# A nanobody against a DUF559 protein, substitution by substitution

A lone aspartate stands out at the site we are looking at, the only charged side chain on a largely hydrophobic surface of helices and loops. It belongs to our target, a DUF559 domain-containing protein from a Desulfurellales bacterium.

Here is the target: MNDKADHFAAAWRIWAPAGVLPPEREFRFHYARKWRFDFAWPSRSVAVEVEGNAWHVRGGGRHMRDEDLEKYNAAAMAGWRILRFSPGMLRRQPDVCVGYVLVTLGVTP

And here is our starting binder, a nanobody: QVQLVESGGGLVQVGGSLRLSCVVSGSVSILIIMGWYRQAPGKRREMVADIFMGGTTNYAGSVKGRFTISRDNAKKTSYLQMNNVKPEDTGVYYCRLLSNRDYWGQGTQVTVSS

A model of the two together, with the target as the first chain:
Amino acid sequence: MNDKADHFAAAWRIWAPAGVLPPEREFRFHYARKWRFDFAWPSRSVAVEVEGNAWHVRGGGRHMRDEDLEKYNAAAMAGWRILRFSPGMLRRQPDVCVGYVLVTLGVTP
Amino acid sequence: QVQLVESGGGLVQVGGSLRLSCVVSGSVSILIIMGWYRQAPGKRREMVADIFMGGTTNYAGSVKGRFTISRDNAKKTSYLQMNNVKPEDTGVYYCRLLSNRDYWGQGTQVTVSS
Repeated sequence: MNDKADHFAAAWRIWAPAGVLPPEREFRFHYARKWRFDFAWPSRSVAVEVEGNAWHVRGGGRHMRDEDLEKYNAAAMAGWRILRFSPGMLRRQPDVCVGYVLVTLGVTP
Repeated sequence: QVQLVESGGGLVQVGGSLRLSCVVSGSVSILIIMGWYRQAPGKRREMVADIFMGGTTNYAGSVKGRFTISRDNAKKTSYLQMNNVKPEDTGVYYCRLLSNRDYWGQGTQVTVSS
């Protein structure tokens, strides 16, 4: 469960036009590793990740950073376009955040 | 099918005002981001302003406080109000629509004269 991701779900509910392809939550994109995206549109290879307030927690250090780098490199190699938002971004400018996703979904490779 | 038509360009005196309009015609299901860009001869096209579907706006630093972008979703139109214009505002102004695809208008000339 990812409470931070609920901020994106709320923004999407408000700003995504009717009939736009809905995302899949907690999507596993790798055949072997347990990596997941908070939200994904697999048919478009677009994903959304919602970041927590990173400066309040110093756990994970170098190991957590390396794992994140491997995840995002693997996603890039598989053709994923990943948009990342903080809860603050989603609260202050939800139309901008959803707008970025809609534009990315509309521009198919 | 989808066309963006700019209007309102022309000659304007330094310190004056001008209002540009861009009408979107054709079948477009989503008007996500509407924007204005400009290009002076020999220079790169640069962003001037854009506006998201909920009304959030962004401006280039060189025009902030002088230009205002707005949109009328019912008329599928964006507006660029240009106040206190300067010689460096001279150029061809292009309207842009980010939707299911990236659409551009053909441009309208703005010339600032003393």

Every structure and binding effect we discuss is a computer prediction, with nothing measured. Residues are numbered sequentially along each chain, not by an antibody scheme.

At the outset, the binder's CDR2 hydrogen bonds to that aspartate, Asp95, and lies against the surrounding helical surface. CDR1 touches target Pro17 and the stretch from Gly99 to Val103, while CDR3 rests a leucine on target Val103. In each round, a script makes substitutions in the best design so far, which we call the template.

## Round 1: I32Q

We begin in CDR1 with I32Q, which underperforms the template by a wide margin in silico. The binder's Ile32 sits against target Gly99, Leu102 and Val103, whereas the glutamine variant cannot be placed reliably. That nonpolar patch probably offers an amide too few hydrogen-bonding partners to repay the loss of water.

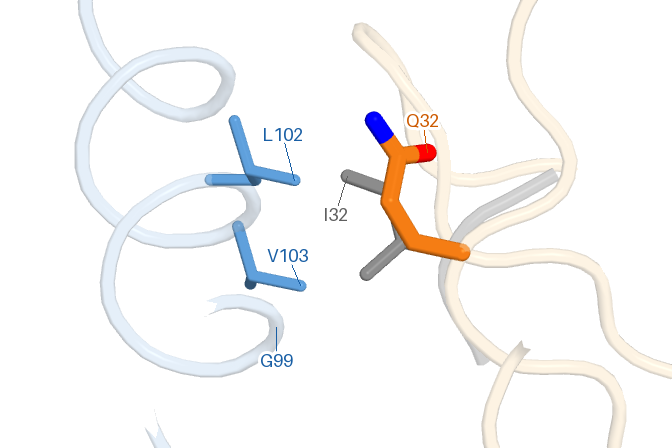
I32Q beside target Gly99, Leu102 and Val103, with the old side chain gray, the new one orange and target residues blue. Throughout, dashed lines are the polar contacts of just the one model drawn; the discussion ignores those that don't recur across predictions.

## Round 2: F52V

F52V, in CDR2, also falls far short in silico. The binder's Phe52 ring covers target Val96 and Tyr100, and with valine no dependable complex emerges. Valine is still hydrophobic, but it likely lacks the reach and flat face needed to span both residues.

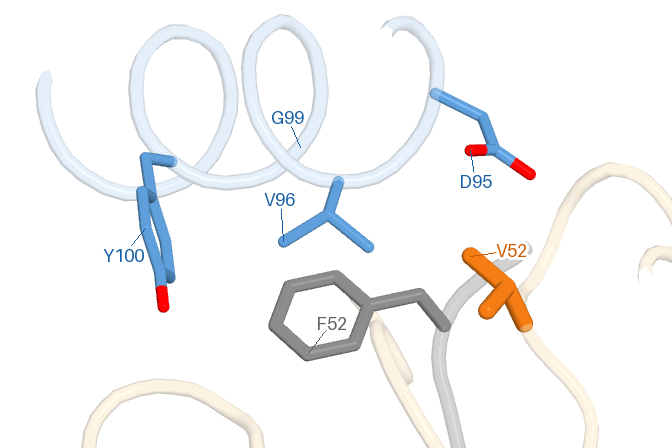
F52V with target Asp95, Val96, Gly99 and Tyr100.

## Round 3: G54I

Two positions along CDR2, G54I heavily underperforms in silico. The backbone of binder Gly54 hydrogen bonds to target Asp95, but isoleucine leaves the binding mode uncertain. Glycine permits backbone angles that other residues resist, so a branched side chain may distort this turn or simply crowd the target.

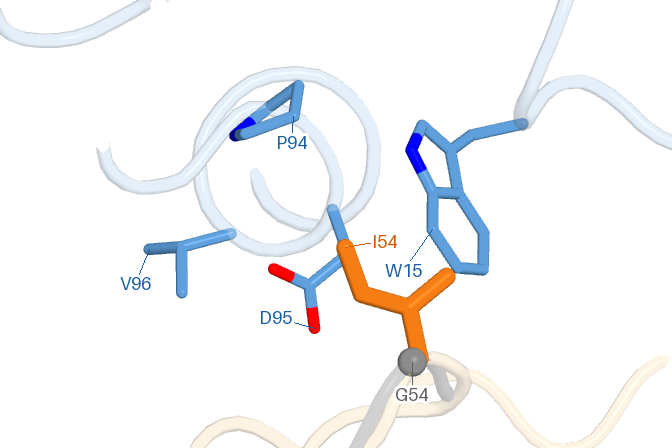
G54I laid onto the template's pose, near target Trp15, Pro94, Asp95 and Val96.

## Round 4: I30V

With I30V in CDR1, the design roughly matches the template in silico. Both side chains touch target Pro17, which suggests that isoleucine's extra carbon adds little here. The template keeps Ile30.

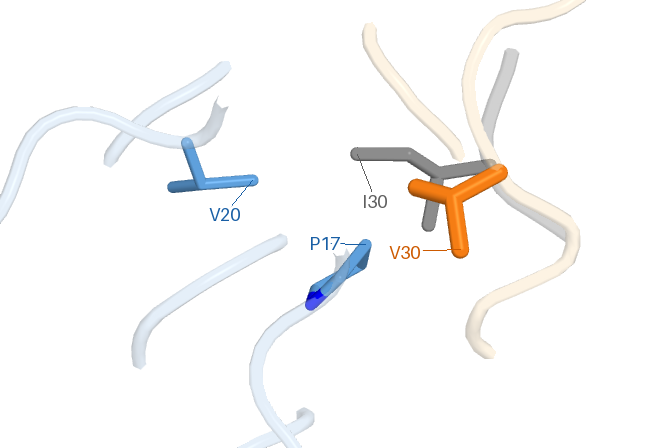
I30V next to target Pro17 and Val20.

## Round 5: M53G

Back in CDR2, M53G underperforms severely in silico. The binder's Met53 reaches target Trp15, Val98 and Leu102, and without its side chain the model finds no convincing fit. Glycine presumably leaves that hydrophobic hollow empty and loosens the loop as well.

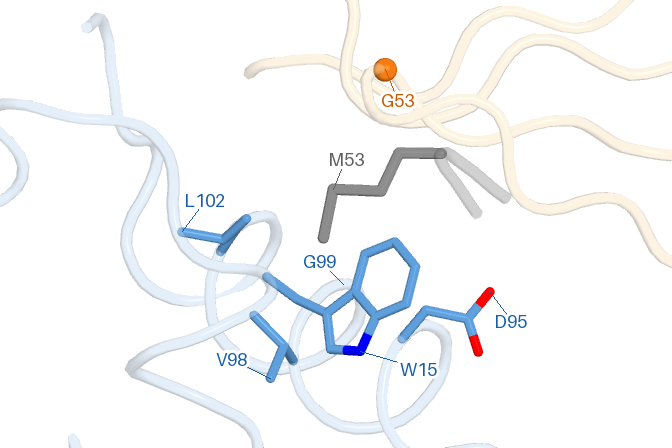
M53G among target Trp15, Val98 and Leu102.

## Round 6: N100G

In CDR3, N100G outperforms the template in silico. The binder's Asn100 only grazes target Gly106 and Val107, while glycine forms a backbone-to-backbone hydrogen bond with Val107. CDR1 gains too: binder Val28 meets target Pro109, and binder Ile30 meets target Val107 and Pro109. Removing the side chain may let the target's C-terminal tail settle closer. We carry N100G forward.

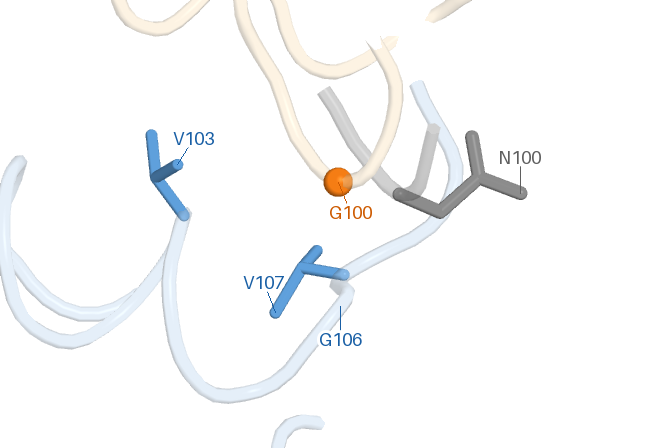
N100G alongside target Val103, Gly106 and Val107.

## Round 7: M53F

Against this new template, the CDR2 substitution M53F underperforms in silico. The ring keeps methionine's contacts with target Trp15 and Leu102 and adds Asp95. Binder Ser29, Ile33 and Gly55 also pick up target Pro109, Val103 and Asp95, respectively.

However, binder Gly100 loses its hydrogen bond to target Val107, and binder Ile30 and Ser99 part from target Val107 and Pro109, respectively. The rigid ring may shift the nanobody at the expense of its hold on the tail.

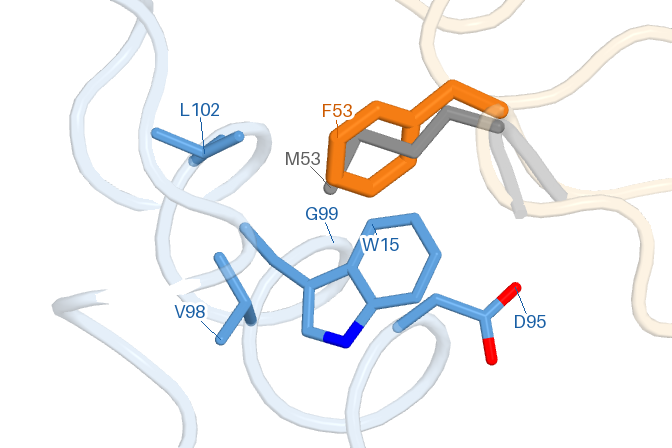
M53F facing target Trp15, Asp95 and Leu102.

## Round 8: M53T

At the same position, M53T greatly underperforms in silico. Where methionine bridges target Trp15 and Leu102, threonine yields no trustworthy arrangement. Taken with glycine and phenylalanine, this suggests that the hollow suits a side chain that is long, nonpolar and flexible.

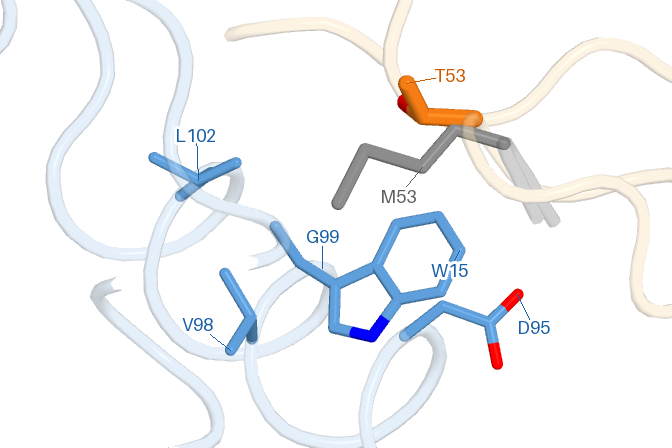
M53T with target Trp15, Val98 and Leu102.

## Round 9: V28D and I32F

Two CDR1 substitutions, V28D and I32F, together land far below the template in silico. Binder Val28 touches target Pro109, but aspartate finds no lasting partner. Binder residue 32 leaves target Gly99, Leu102 and Val103 for Val107, Thr108 and Pro109.

Meanwhile, binder Ile30 loses target Pro17, Val107 and Pro109, although binder Phe52 gains target Asp95 and binder Met53 gains target Gly99. The charge, the larger ring or both could be displacing CDR1.

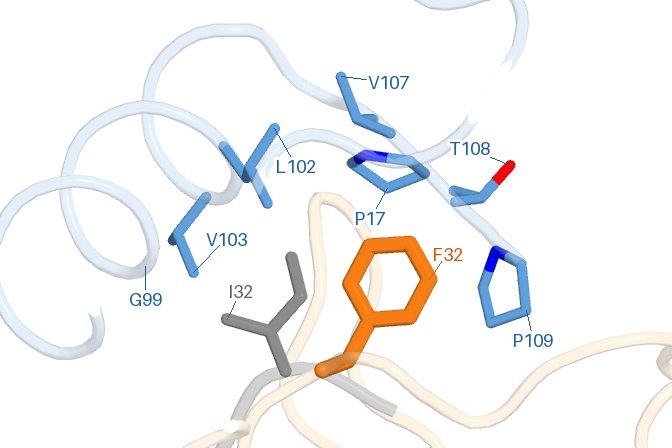
I32F amid target Gly99, Leu102, Val103, Val107, Thr108 and Pro109.

## Round 10: D102S

D102S, in the binder's CDR3, outperforms in silico and joins N100G in the template. Neither aspartate nor serine makes a persistent contact with the target, so the contacts do not explain the gain. An effect on charge or loop shape is possible.

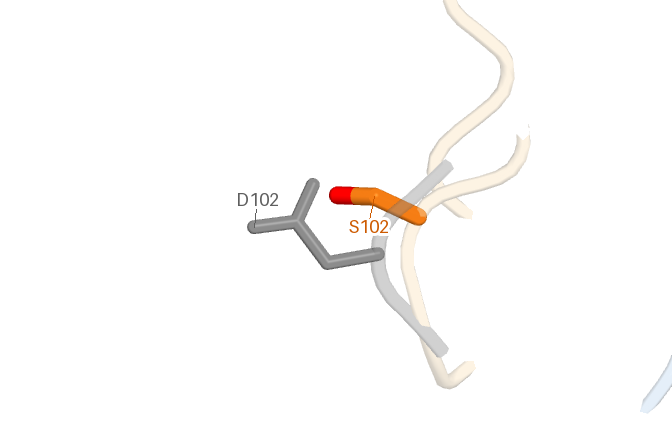
D102S, with no target residue near enough to draw.

## Round 11: F52L and M53I

Pairing F52L with M53I in CDR2 gives a design that underperforms sharply in silico. In the template, Phe52 covers target Val96 and Tyr100, and Met53 covers target Trp15 and Leu102. The variant has no reliable placement. Both replacements are hydrophobic, so shape seems to matter, though we cannot separate their effects.

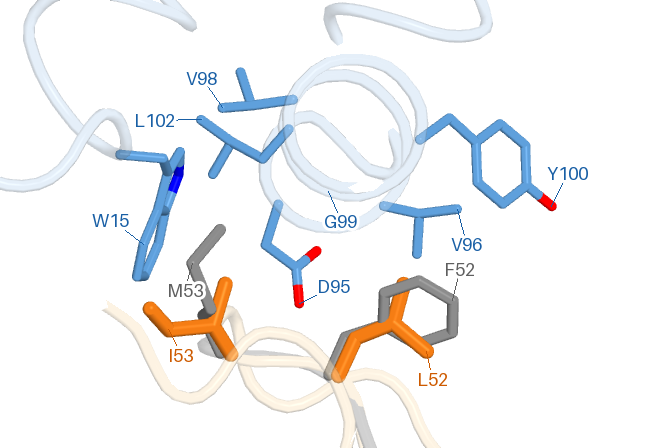
F52L and M53I laid onto the template's pose, near target Trp15, Val96, Tyr100 and Leu102.

## Round 12: I33E

The CDR1 substitution I33E underperforms drastically in silico. Binder Ile33 only brushes target Val103 in this template, yet glutamate leaves the whole complex in doubt. So light a contact hardly explains that. Perhaps the charge is poorly tolerated near a nonpolar surface, or isoleucine supports the binder's own loops.

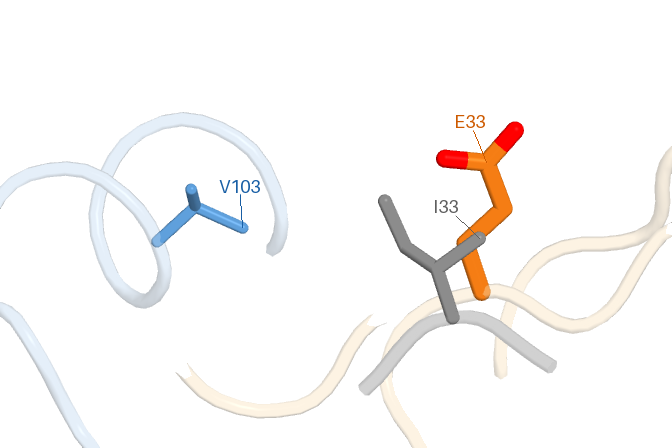
I33E opposite target Val103.

## Round 13: I32L and F52Y

Next come I32L in CDR1 and F52Y in CDR2, and in silico the pair trails the template by a long way. Binder Ile32 normally meets target Gly99, Leu102 and Val103, and binder Phe52 meets target Val96 and Tyr100. With just a moved branch and an added hydroxyl, no credible docking remains. This round alone cannot tell us which is responsible.

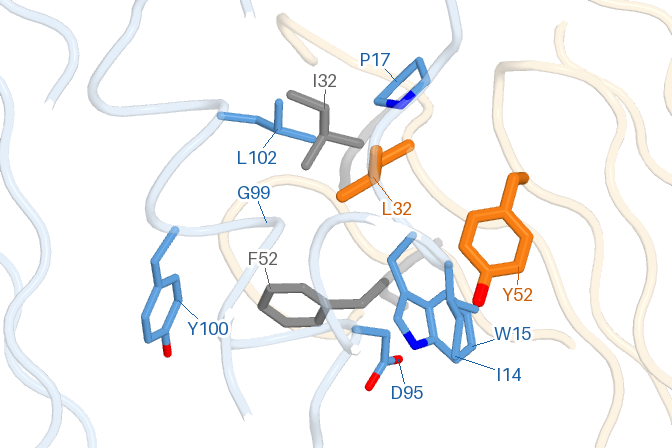
I32L and F52Y with target residues including Trp15, Gly99, Tyr100 and Leu102.

## Round 14: G54A

G54A, in CDR2, strongly underperforms in silico. Binder Gly54 offers its backbone to target Asp95, and with alanine the interface can no longer be modelled with confidence. Since a methyl group is enough, the trouble with isoleucine earlier probably goes beyond bulk: this turn appears to need glycine.

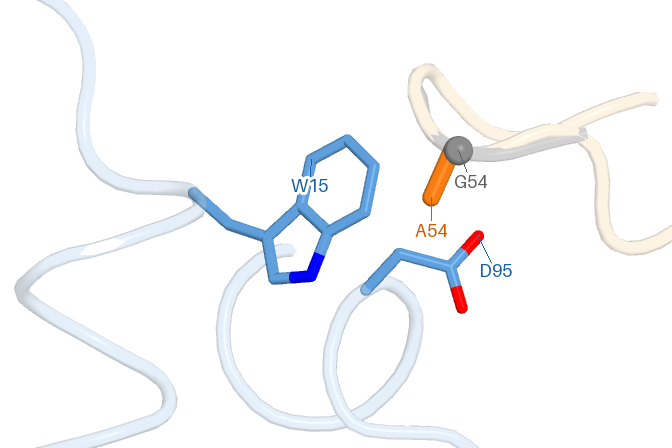
G54A laid onto the template's pose, beside target Trp15 and Asp95.

## Round 15: I32L

On its own, I32L still underperforms by a large margin in silico. Leucine at this CDR1 position keeps target Leu102 and Val103 but loses Gly99. So this substitution is damaging even without F52Y. Alongside the glutamine result, that points to a patch fitted to isoleucine's particular branching.

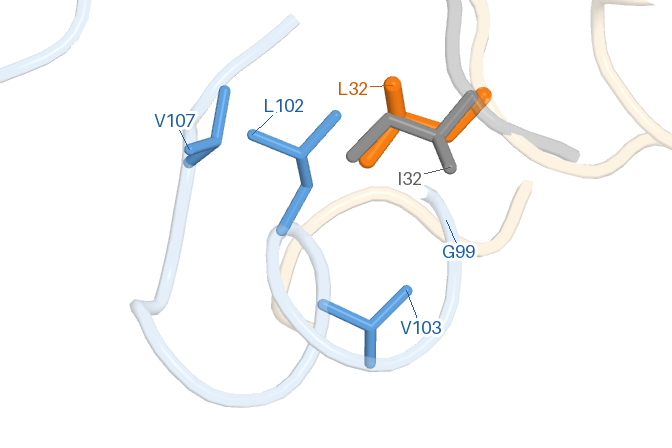
I32L against target Gly99, Leu102, Val103 and Val107.

## Round 16: T56N and G100I

Combining T56N in CDR2 with G100I in CDR3 leaves the design far behind in silico. Binder Thr56 lies against target Gln93 and Val96 and hydrogen bonds to Asp95 through both backbone and side chain. Binder Gly100, in the current template, only skims target Val103, Gly106 and Val107.

The variant's position on the target is unresolved. Asparagine may upset the bonds to the aspartate, or isoleucine may crowd the tail.

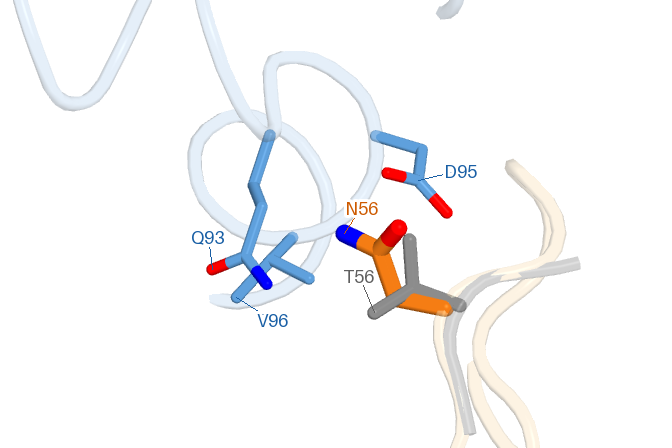
T56N laid onto the template's pose, by target Gln93, Asp95 and Val96.

## Round 17: S27G and V28M

In CDR1, S27G and V28M together underperform in silico. Binder residue 27 remains at the fringe of target Pro109. Binder Met28 keeps valine's contact with that proline and adds a backbone-to-backbone hydrogen bond. The proline also gains binder Val2 but loses binder Ile30. These contacts do not clearly explain the decline, and they remind us that an extra hydrogen bond guarantees nothing.

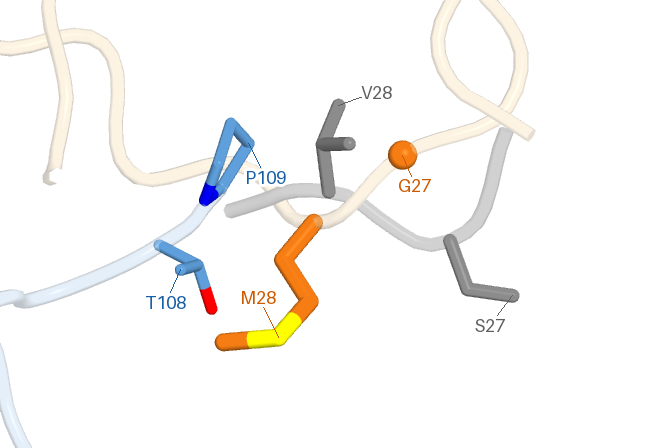
S27G and V28M near target Thr108 and Pro109.

## Round 18: S99N and G100S

The CDR3 pair S99N and G100S outperforms the template in silico. Binder Asn99 retains serine's contact with target Pro109 and adds a hydrogen bond to the backbone of target Val107. Where glycine made only glancing contact, binder Ser100 lies against target Gly106 and Thr108 and bonds backbone to backbone with Val107.

Elsewhere, binder Val2 reaches target Pro109, and the backbone of binder Gly55 bonds to target Asp95. Small polar residues plausibly suit the tail's exposed backbone, though neither substitution can claim the credit alone. Both enter the template.

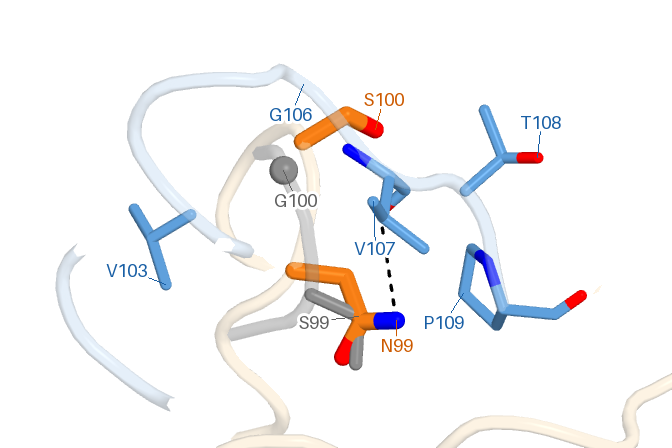
S99N and G100S along target Gly106, Val107, Thr108 and Pro109.

## Round 19: I30T and G54N

With I30T in CDR1 and G54N in CDR2, the design underperforms steeply in silico. Binder Ile30 had rested on target Pro17 and Val107, and binder Gly54 had bonded to target Asp95, but the variant has no well-defined binding mode. Earlier rounds make the loss of glycine a likely cause, although a polar threonine could contribute.

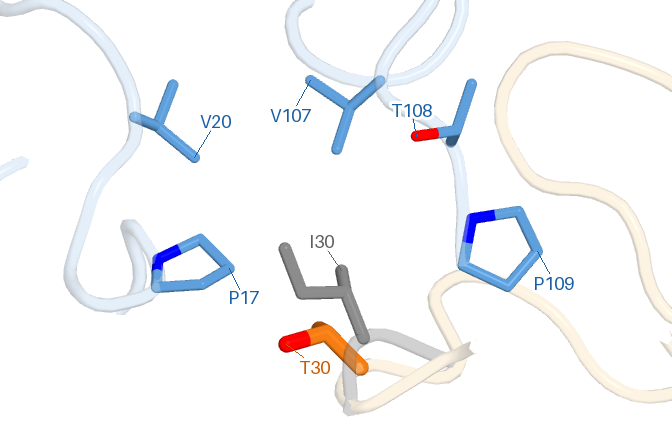
I30T laid onto the template's pose, near target Pro17, Val107 and Pro109.

## What this target wants from a binder

The best design overall comes from round 18. It differs from the start by S99N, N100S and D102S, all in CDR3, and far outperforms it in silico, with a confidently predicted interface.

Here is its sequence: QVQLVESGGGLVQVGGSLRLSCVVSGSVSILIIMGWYRQAPGKRREMVADIFMGGTTNYAGSVKGRFTISRDNAKKTSYLQMNNVKPEDTGVYYCRLLNSRSYWGQGTQVTVSS

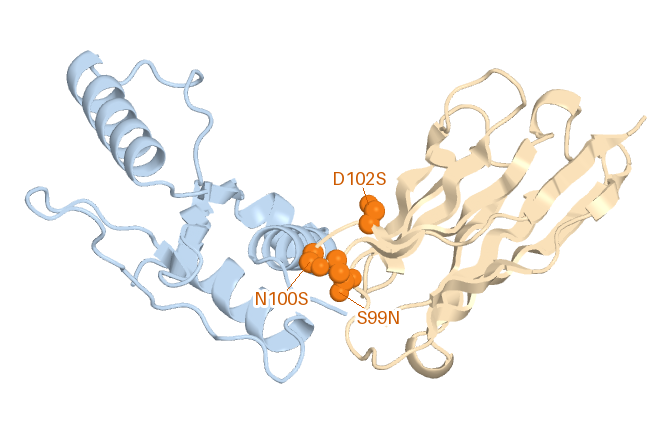
The final complex, with the target pale blue, the binder pale orange and side chains that differ from the start as orange spheres.

On the target's helices, the predictions favor hydrophobic side chains of specific shape. That means the binder's branched Ile32 on target Gly99, Leu102 and Val103, its aromatic Phe52 across target Val96 and Tyr100, and its flexible Met53 between target Trp15 and Leu102.

Around target Asp95, they favor a compact turn, with hydrogen bonds from the backbones of binder Gly54, Gly55 and Thr56 and from the threonine's hydroxyl.

Along the target's tail, they favor the binder's small polar pair Asn99 and Ser100, bonding to the backbone of target Val107, with the binder's nonpolar Val28 and Ile30 alongside. Serine is also preferred to aspartate at binder position 102, without steady contact.

As for what to avoid in the binder, the predictions argue against a side chain at position 54, a negative charge at 33, and shortening 52 or 53. Even conservative hydrophobic swaps deserve caution, since leucine at 32 and phenylalanine at 53 each make the computed design worse.